Tuning a minibinder against a DUF1794 protein

The target is a DUF1794 domain-containing protein from the Bacteroidota/Chlorobiota group: MKIKLLFTTLFFTLTISCFGQQSKSWDQWNWLIGEWKGEGSGQPGQGGGTFSFAYNLDHNIIERKSHSEYSATADKPLVIHDDLMFIYRDFAGNPSKAIYFDNEGHTIQYSISYAGKSIVMTSDKIPNVPVFRLTYTLLDHESINTQFEMSQDGVQFMTYIEGKSKKIK

The starting design is an 80-residue minibinder: MHEVVFRLMQFFLAAGISGASIDENDDGYAELVYKFDDETEVEIKIKLSDDTDDEELKEKAEEAKEILDEAKEEYRRRKR

Co-folded model of the target and the binder:
Amino acid sequence: MKIKLLFTTLFFTLTISCFGQQSKSWDQWNWLIGEWKGEGSGQPGQGGGTFSFAYNLDHNIIERKSHSEYSATADKPLVIHDDLMFIYRDFAGNPSKAIYFDNEGHTIQYSISYAGKSIVMTSDKIPNVPVFRLTYTLLDHESINTQFEMSQDGVQFMTYIEGKSKKIK
Amino acid sequence: MHEVVFRLMQFFLAAGISGASIDENDDGYAELVYKFDDETEVEIKIKLSDDTDDEELKEKAEEAKEILDEAKEEYRRRKR
């Protein structure tokens, strides 16, 4: 009985501490709101597509849309890559989650962390499924770096896409 | 082709390659790029086709790892 009372008191203390560090504001996302164009060639892994971040549902979510076109070659037709990502609040009200979908049938659930001028999205670890990490870093008032990475163990990563993007709207 | 490169990346990771990037070009090659410093990098070109199977991808990734390890050793030797 005394051990349970001590454990219960510790649990409430930890809950209060976590609650006091929460931010329910979208302010950390403000520099990313807008339309962006990658400065690469537009080829896969070259970072040349367009994307946008916009508030939706009365500022309750942020919607990311991305569009890339890969020109037809002699052996392959025109390929269009489109994706949607929704940034949303967890049950405690923190903007800490994102869900990604694309026109190739991929779905990625991300958890979000914030580090200085970076927003870091790391996918949930699922057995036998790679961990994905998507990072946006503010470079200056109209330029960002986008980095998309993959890992098997969530510790050692390879970069698939990295590139600078410039704000166009 | 994007699927084949994605599968190759998974085999790169399984072979123990990290801290690198992959580039794809129009010639049907994937390129593993590892930067040692601002002026020094190794590029390993890997020929791909959409019908390259997983066993072949695994073999290519293991070969790339061996080449990368040799390049790391050579870089360390020259840095002295």

The site centers on the target's strands and loop from Met150 to Tyr160. The binder's first helix lays Phe6, Met9, Phe12 and Leu13 across a hydrophobic patch formed by target Met150, Met158 and Tyr160. Alongside it, binder Gly19, Ala20 and Ile22 make backbone hydrogen bonds with target Phe157 and Thr159, much as neighboring strands do in a sheet.

All structures and outcomes here are computed, and only experiments could confirm them. Each step mutates the running best, which at first is the starting design.

What does Leu13His do to a binder residue nestled against target Met150, Ser151, Gln152 and Met158? Predicted binding is far weaker, and the mutation is dropped. No reliable bound arrangement emerges, but a polar histidine ring is probably a poor substitute for leucine between methionines.

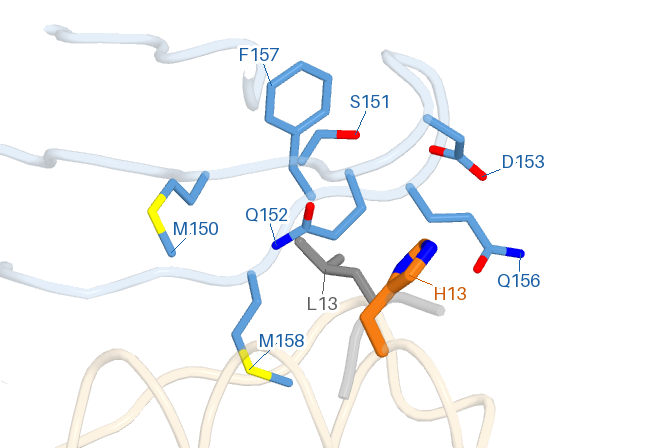
Leu13His, with the old side chain in gray, the new one in orange and target residues, including Met150, Gln152 and Met158, in blue. Dashes in these pictures mark polar contacts in a single prediction; the text follows the consensus of the predictions, so the two can differ.

How does Phe6Gly + Ala20Val fare, given that Phe6 rests on target Phe132 and Met150 while Ala20 pairs with the backbone of target Thr159? It ranks far lower, and the binder's placement becomes uncertain. Glycine removes a large hydrophobic side chain and valine adds bulk beside the paired backbones, so either could be responsible.

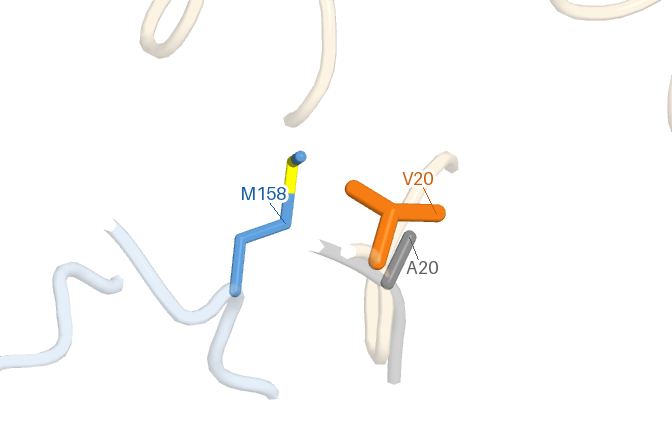
Ala20Val near target Met158, with the variant overlaid on the earlier design's pose.

What about Ser21Glu + Asp50Asn, where Ser21 touches target Thr159 and Asp50 forms a salt bridge with target Lys76? The pair ranks lower. Its docking is too uncertain to read, though asparagine lacks the charge that the salt bridge needs, and the longer glutamate may also fit poorly.

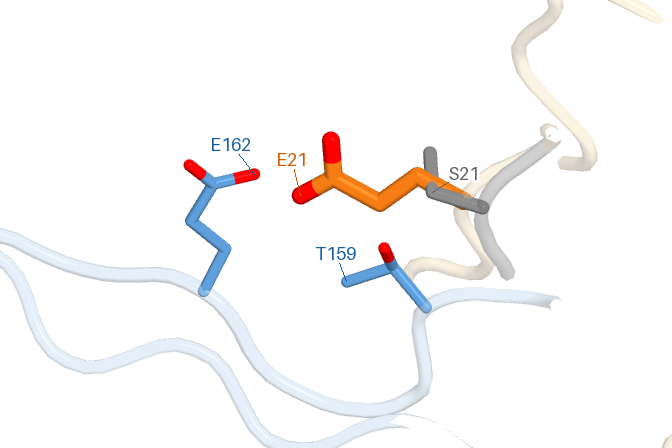
Ser21Glu beside target Thr159 and Glu162.

Does Asp23Arg matter, at a strand position that only grazes target Gln46? Predicted binding is stronger, and this becomes the running best. Arg23 finds no lasting partner on the target, while binder Gln10 gains a hydrogen bond to target Gln152 involving the backbone. The benefit may therefore be indirect.

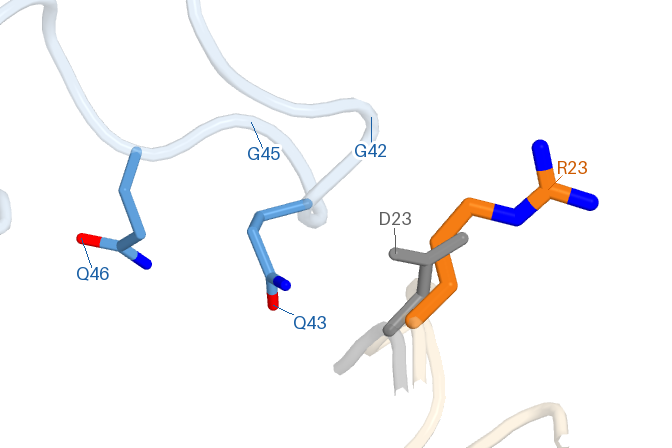
Asp23Arg near target Gln43, Gly45 and Gln46.

What happens with Phe6Leu + Glu24His, which replaces the ring lying on target Phe132 and Met150 and a glutamate brushing target Pro44? The ranking is about level, so the running best stays. Leu6 leans on target Tyr160 instead, and His24 lightly touches Tyr160 and the target loop from Pro44 to Gln46. Position 6 seems able to use a hydrophobic side chain without a ring.

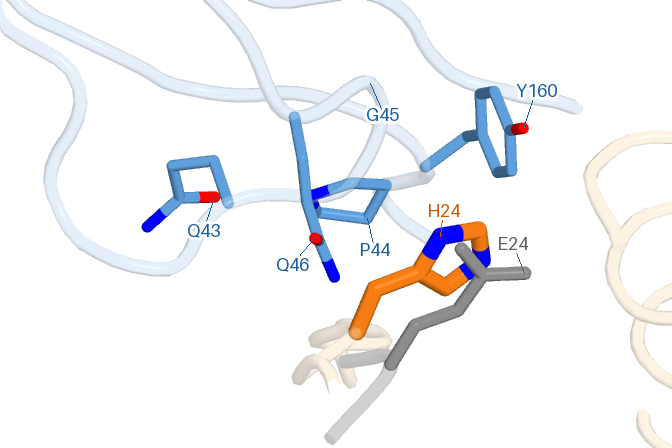
Glu24His with target Pro44, Gly45, Gln46 and Tyr160.

How about Leu13Phe + Glu24Arg, with Leu13 surrounded by target Met150, Ser151, Gln152, Phe157 and Met158, and Glu24 just reaching Pro44? Predicted binding is weaker. Phe13 keeps most of those neighbors and Arg24 makes a backbone hydrogen bond with target Gln46. However, binder Gln10 loses its hold on target Met150 and Gln152, and Phe6 trades target Phe132 for Tyr160. The larger ring may nudge the helix, though neither mutation is tested alone.

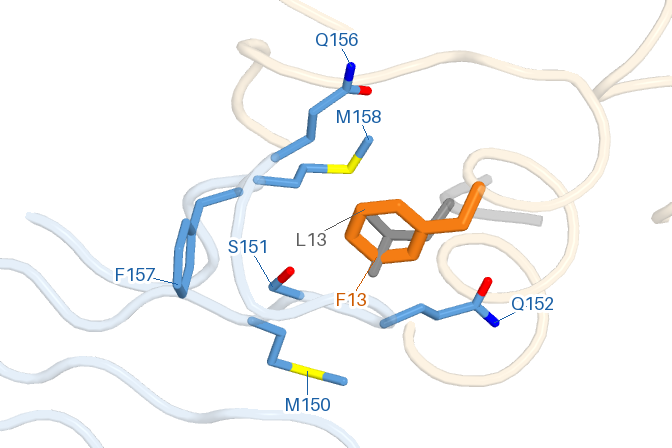
Leu13Phe among target Met150, Gln152, Phe157 and Met158.

What comes of Ala20Trp + Glu24Phe, at the backbone link to target Thr159 and the light contact with target Pro44? The design ranks far lower and has no dependable docked position. Tryptophan may crowd the backbone pairing, although the phenylalanine could contribute too.

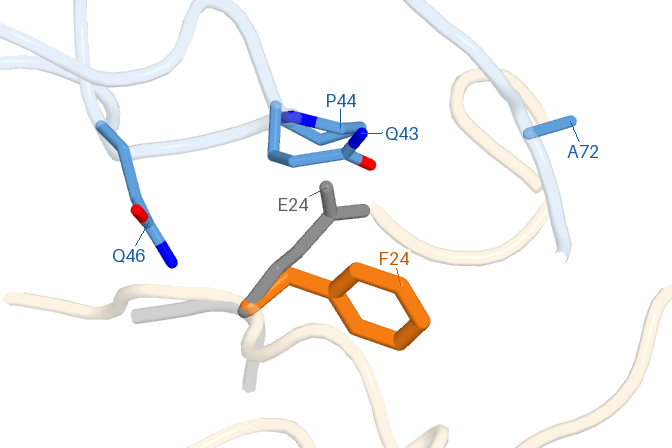
Glu24Phe near target Gln43, Pro44, Gln46 and Ala72.

Does Asn25Gly change anything, when Asn25 has no regular contact with the target? Predicted binding is about the same, and the mutation is not kept. The binder shifts its position, but Gly25 also stays free of the target, which suggests this side chain contributes little to the interface.

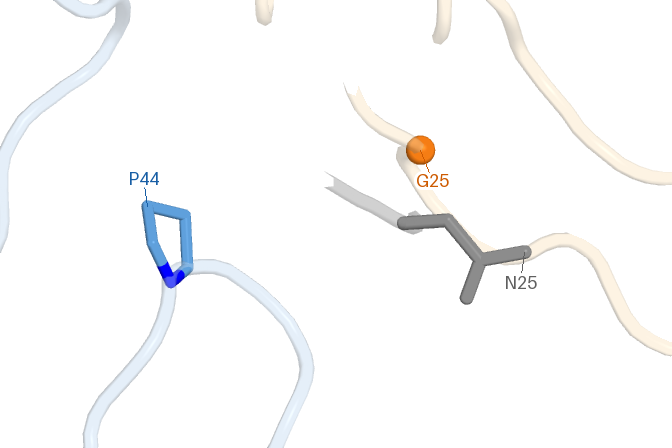
Asn25Gly and target Pro44.

What follows from Gln10Ala + Ala14Asp, where Gln10 touches target Met150 and hydrogen-bonds with Gln152, which Ala14 only skims? It ranks higher, and both mutations join the running best. Asp14 now hydrogen-bonds with target Gln152, Ala10 keeps only faint contacts, and binder Phe6 gains packing against target Phe148 and Tyr160. Moving the polar contact one turn along may let the helix settle better, but the credit belongs to the pair.

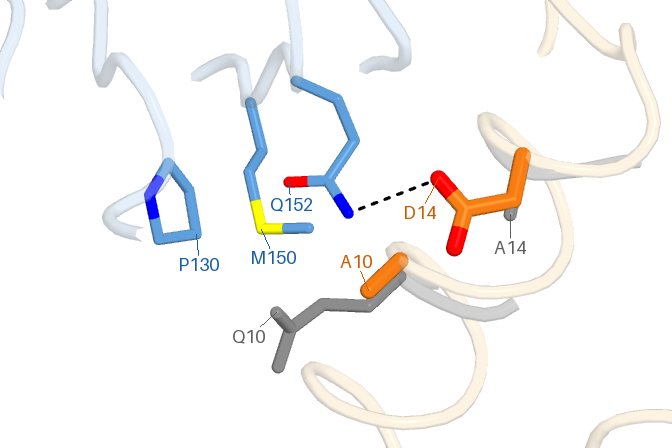
Gln10Ala + Ala14Asp with target Pro130, Met150 and Gln152.

With Phe6 now seated against target Phe148, Met150 and Tyr160, what does Phe6Asn do? Predicted binding is much weaker, with no trustworthy arrangement of the complex. This single mutation isolates position 6, and the likely reason is that a short polar amide cannot cover such a hydrophobic surface.

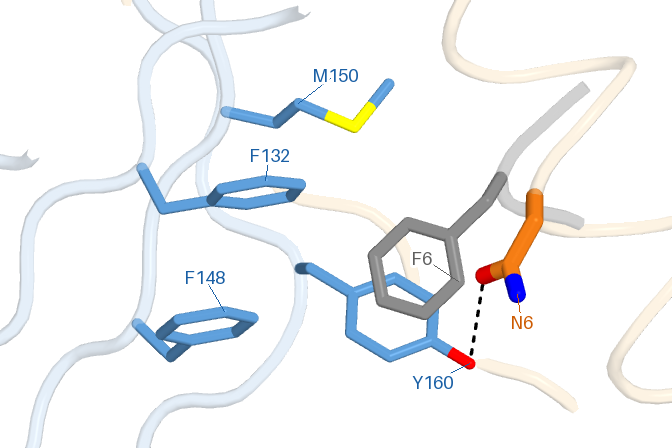
Phe6Asn facing target Phe132, Phe148, Met150 and Tyr160.

How does Met9Val fare, in place of a methionine spanning target Met150, Met158 and Tyr160? The ranking hardly moves, and Met9 stays. Valine reaches the same residues, so a smaller hydrophobic group apparently suffices. Elsewhere, binder His2, Val5 and Glu24 pick up target Pro44, while Val5 lets go of target Tyr160 and Phe6 of target Phe148, changes that may cancel out.

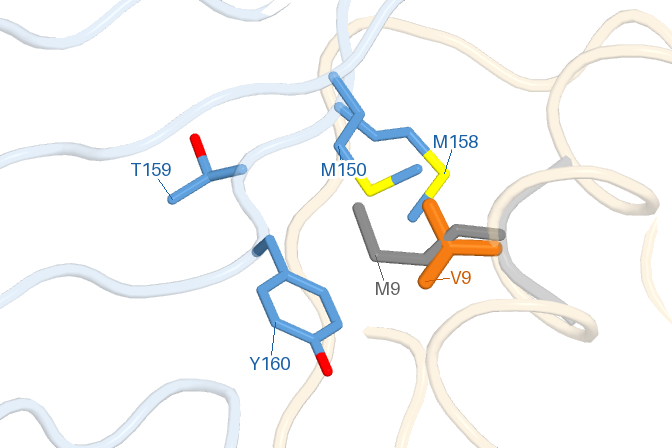
Met9Val against target Met150, Met158 and Tyr160.

What about Phe6Met + Ile67Lys, changing the ring on target Phe148, Met150 and Tyr160 and a second-helix residue with no steady target partner? Predicted binding is essentially unchanged, and neither is kept. Met6 retains target Tyr160, Lys67 stays off the interface, and binder Ile17 gains contact with target Met158. Like leucine, methionine seems hydrophobic enough for position 6.

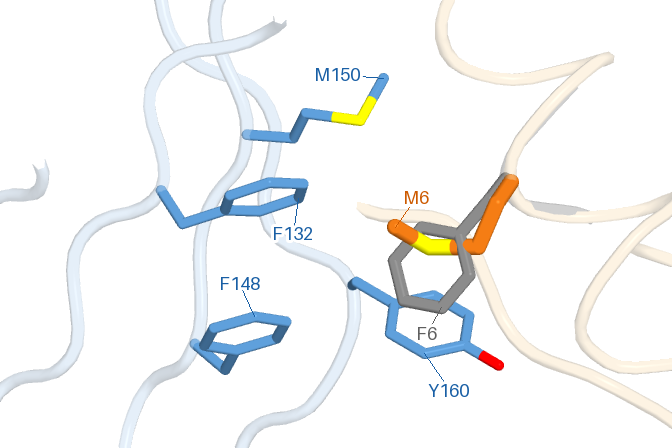
Phe6Met with target Phe132, Phe148, Met150 and Tyr160.

What does Gly19Ile + Glu24Ile do, when Gly19 pairs with the backbone of target Phe157 and Glu24 now hydrogen-bonds with target Tyr160? It ranks far lower, and the binder cannot be placed with confidence. A branched residue may strain the loop at 19, and an isoleucine side chain at 24 cannot form a hydrogen bond.

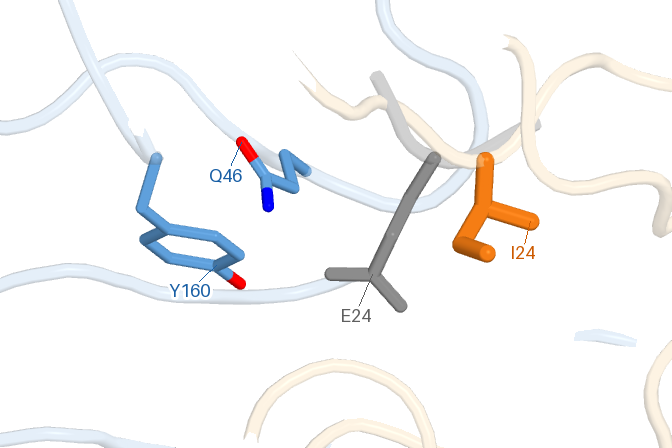
Glu24Ile near target Gln46 and Tyr160, with the variant overlaid on the earlier design's pose.

And His2Arg + Gly19Tyr, with His2 lying against target Tyr160 and Gly19 bonded to target Phe157? Predicted binding is weaker. Tyr19 preserves the backbone bond, while Arg2 only brushes Tyr160. The cost could come from that looser packing or from losing glycine's flexibility in the loop.

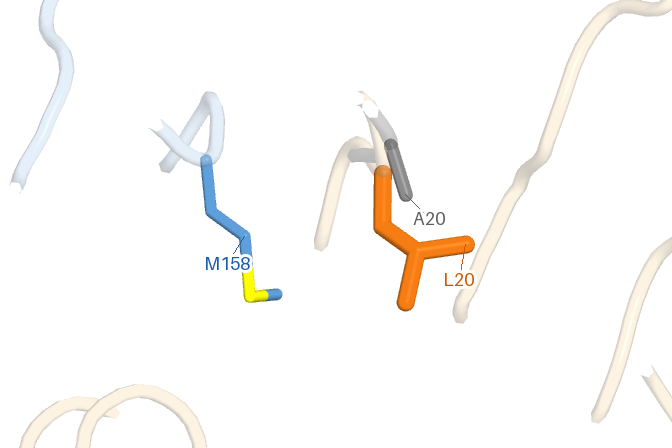
His2Arg near target Gln43, Glu104 and Tyr160.

How does Ala20Leu + Arg23Met turn out, altering the backbone partner of target Thr159 and an arginine with no lasting target contact? This variant ranks far lower and lacks a convincing bound position. Crowding at 20 is again plausible, but the step also removes the arginine that helped earlier.

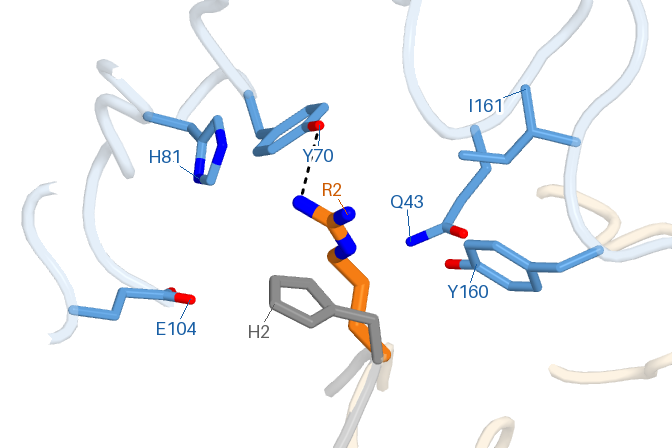
Ala20Leu beside target Met158.

What is the effect of Phe12Met + Ile67Glu, where Phe12 rests on target Met158 and Ile67 lies off the interface? Predicted binding is far stronger, making this the running best. Met12 still touches Met158, binder Ile17 joins it, and Glu24 packs against target Pro44, although binder Glu3 comes close to the like-charged target Glu104. Glu67 has no steady target partner. Flexible methionine may fit more easily than the ring, but the mutations are not separated, and the contacts do not fully explain so large a gain.

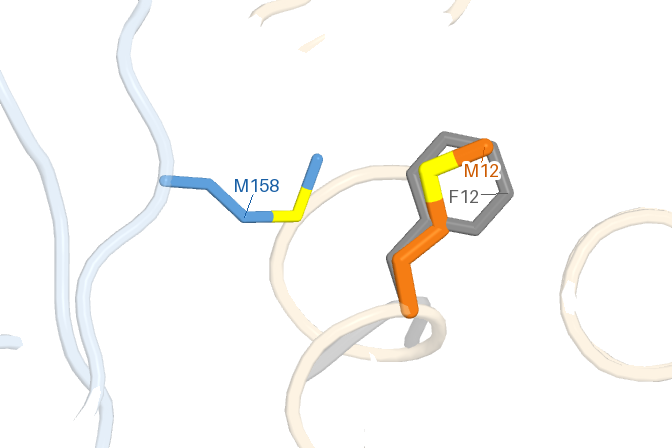
Phe12Met against target Met158.

What happens with Phe6Asp + Leu32Arg, given Phe6's seat on target Phe148, Met150 and Tyr160 and Leu32's slight contact with target Met158? The design ranks much lower, with no reliable docking. Burying a charge at position 6 is probably costly, and Arg32 may add a penalty of its own.

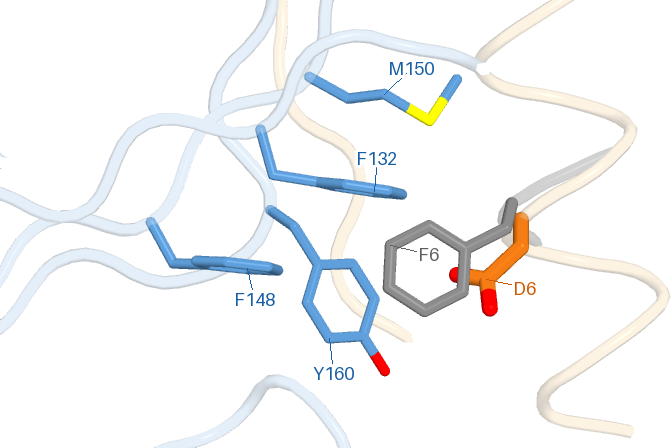
Phe6Asp with target Phe132, Phe148, Met150 and Tyr160, the variant overlaid on the earlier design's pose.

How does Phe6Arg + Ala20Pro fare, replacing that same ring and the alanine paired with target Thr159? Predicted binding is far weaker. Arg6 only grazes target His106 and Met150, while Pro20 keeps the backbone bond and binder Glu3 is no longer close to target Glu104. Lost hydrophobic packing is a likely cause, though proline may also distort the loop.

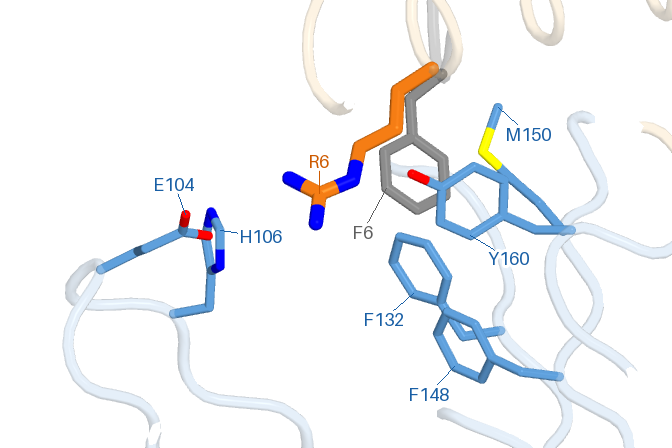
Phe6Arg among target His106, Phe148, Met150 and Tyr160.

The overall best carries Gln10Ala + Phe12Met + Ala14Asp + Asp23Arg + Ile67Glu. It ranks far higher than the starting design, and its interface is predicted with confidence.

Its sequence is: MHEVVFRLMAFMLDAGISGASIRENDDGYAELVYKFDDETEVEIKIKLSDDTDDEELKEKAEEAKEELDEAKEEYRRRKR

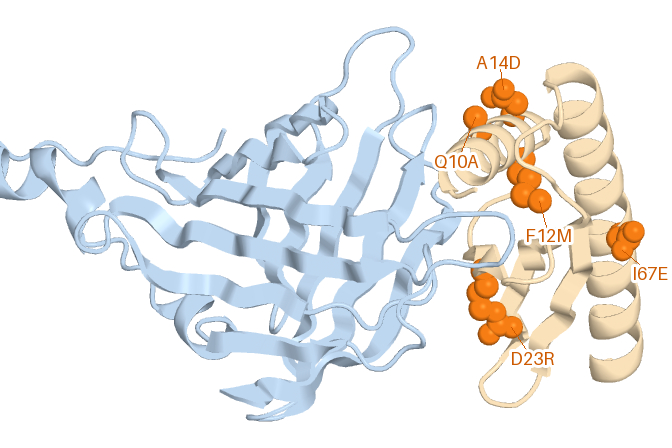
The whole final complex, with the target in pale blue, the binder in pale orange and side chains that differ from the start as orange spheres.

The predictions favor a binder whose helix covers target Phe148, Met150, Met158 and Tyr160 with hydrophobic side chains. Binder position 6 suits phenylalanine, with leucine and methionine tolerated in paired mutations, whereas every variant with glycine or a polar or charged residue there ranks far lower. Position 9 accepts methionine or valine. Position 13 does best with leucine, ahead of both variants that put a ring there.

They also favor backbone pairing from binder Gly19, Ala20 and Ile22 to target Phe157 and Thr159. Keeping 19 and 20 small looks safest, although every larger replacement comes with a second mutation. Around this core, the best design places polar partners: Asp14 for target Gln152, Ser18 for target Gln156, Glu24 for target Tyr160 and Asp50 for target Lys76. Arg23 helps without a steady contact, while Ala10 with Asp14, and Met12 with Glu67, are favored as pairs. The main things to avoid are polar groups in the middle of the hydrophobic patch and added bulk where the backbones meet.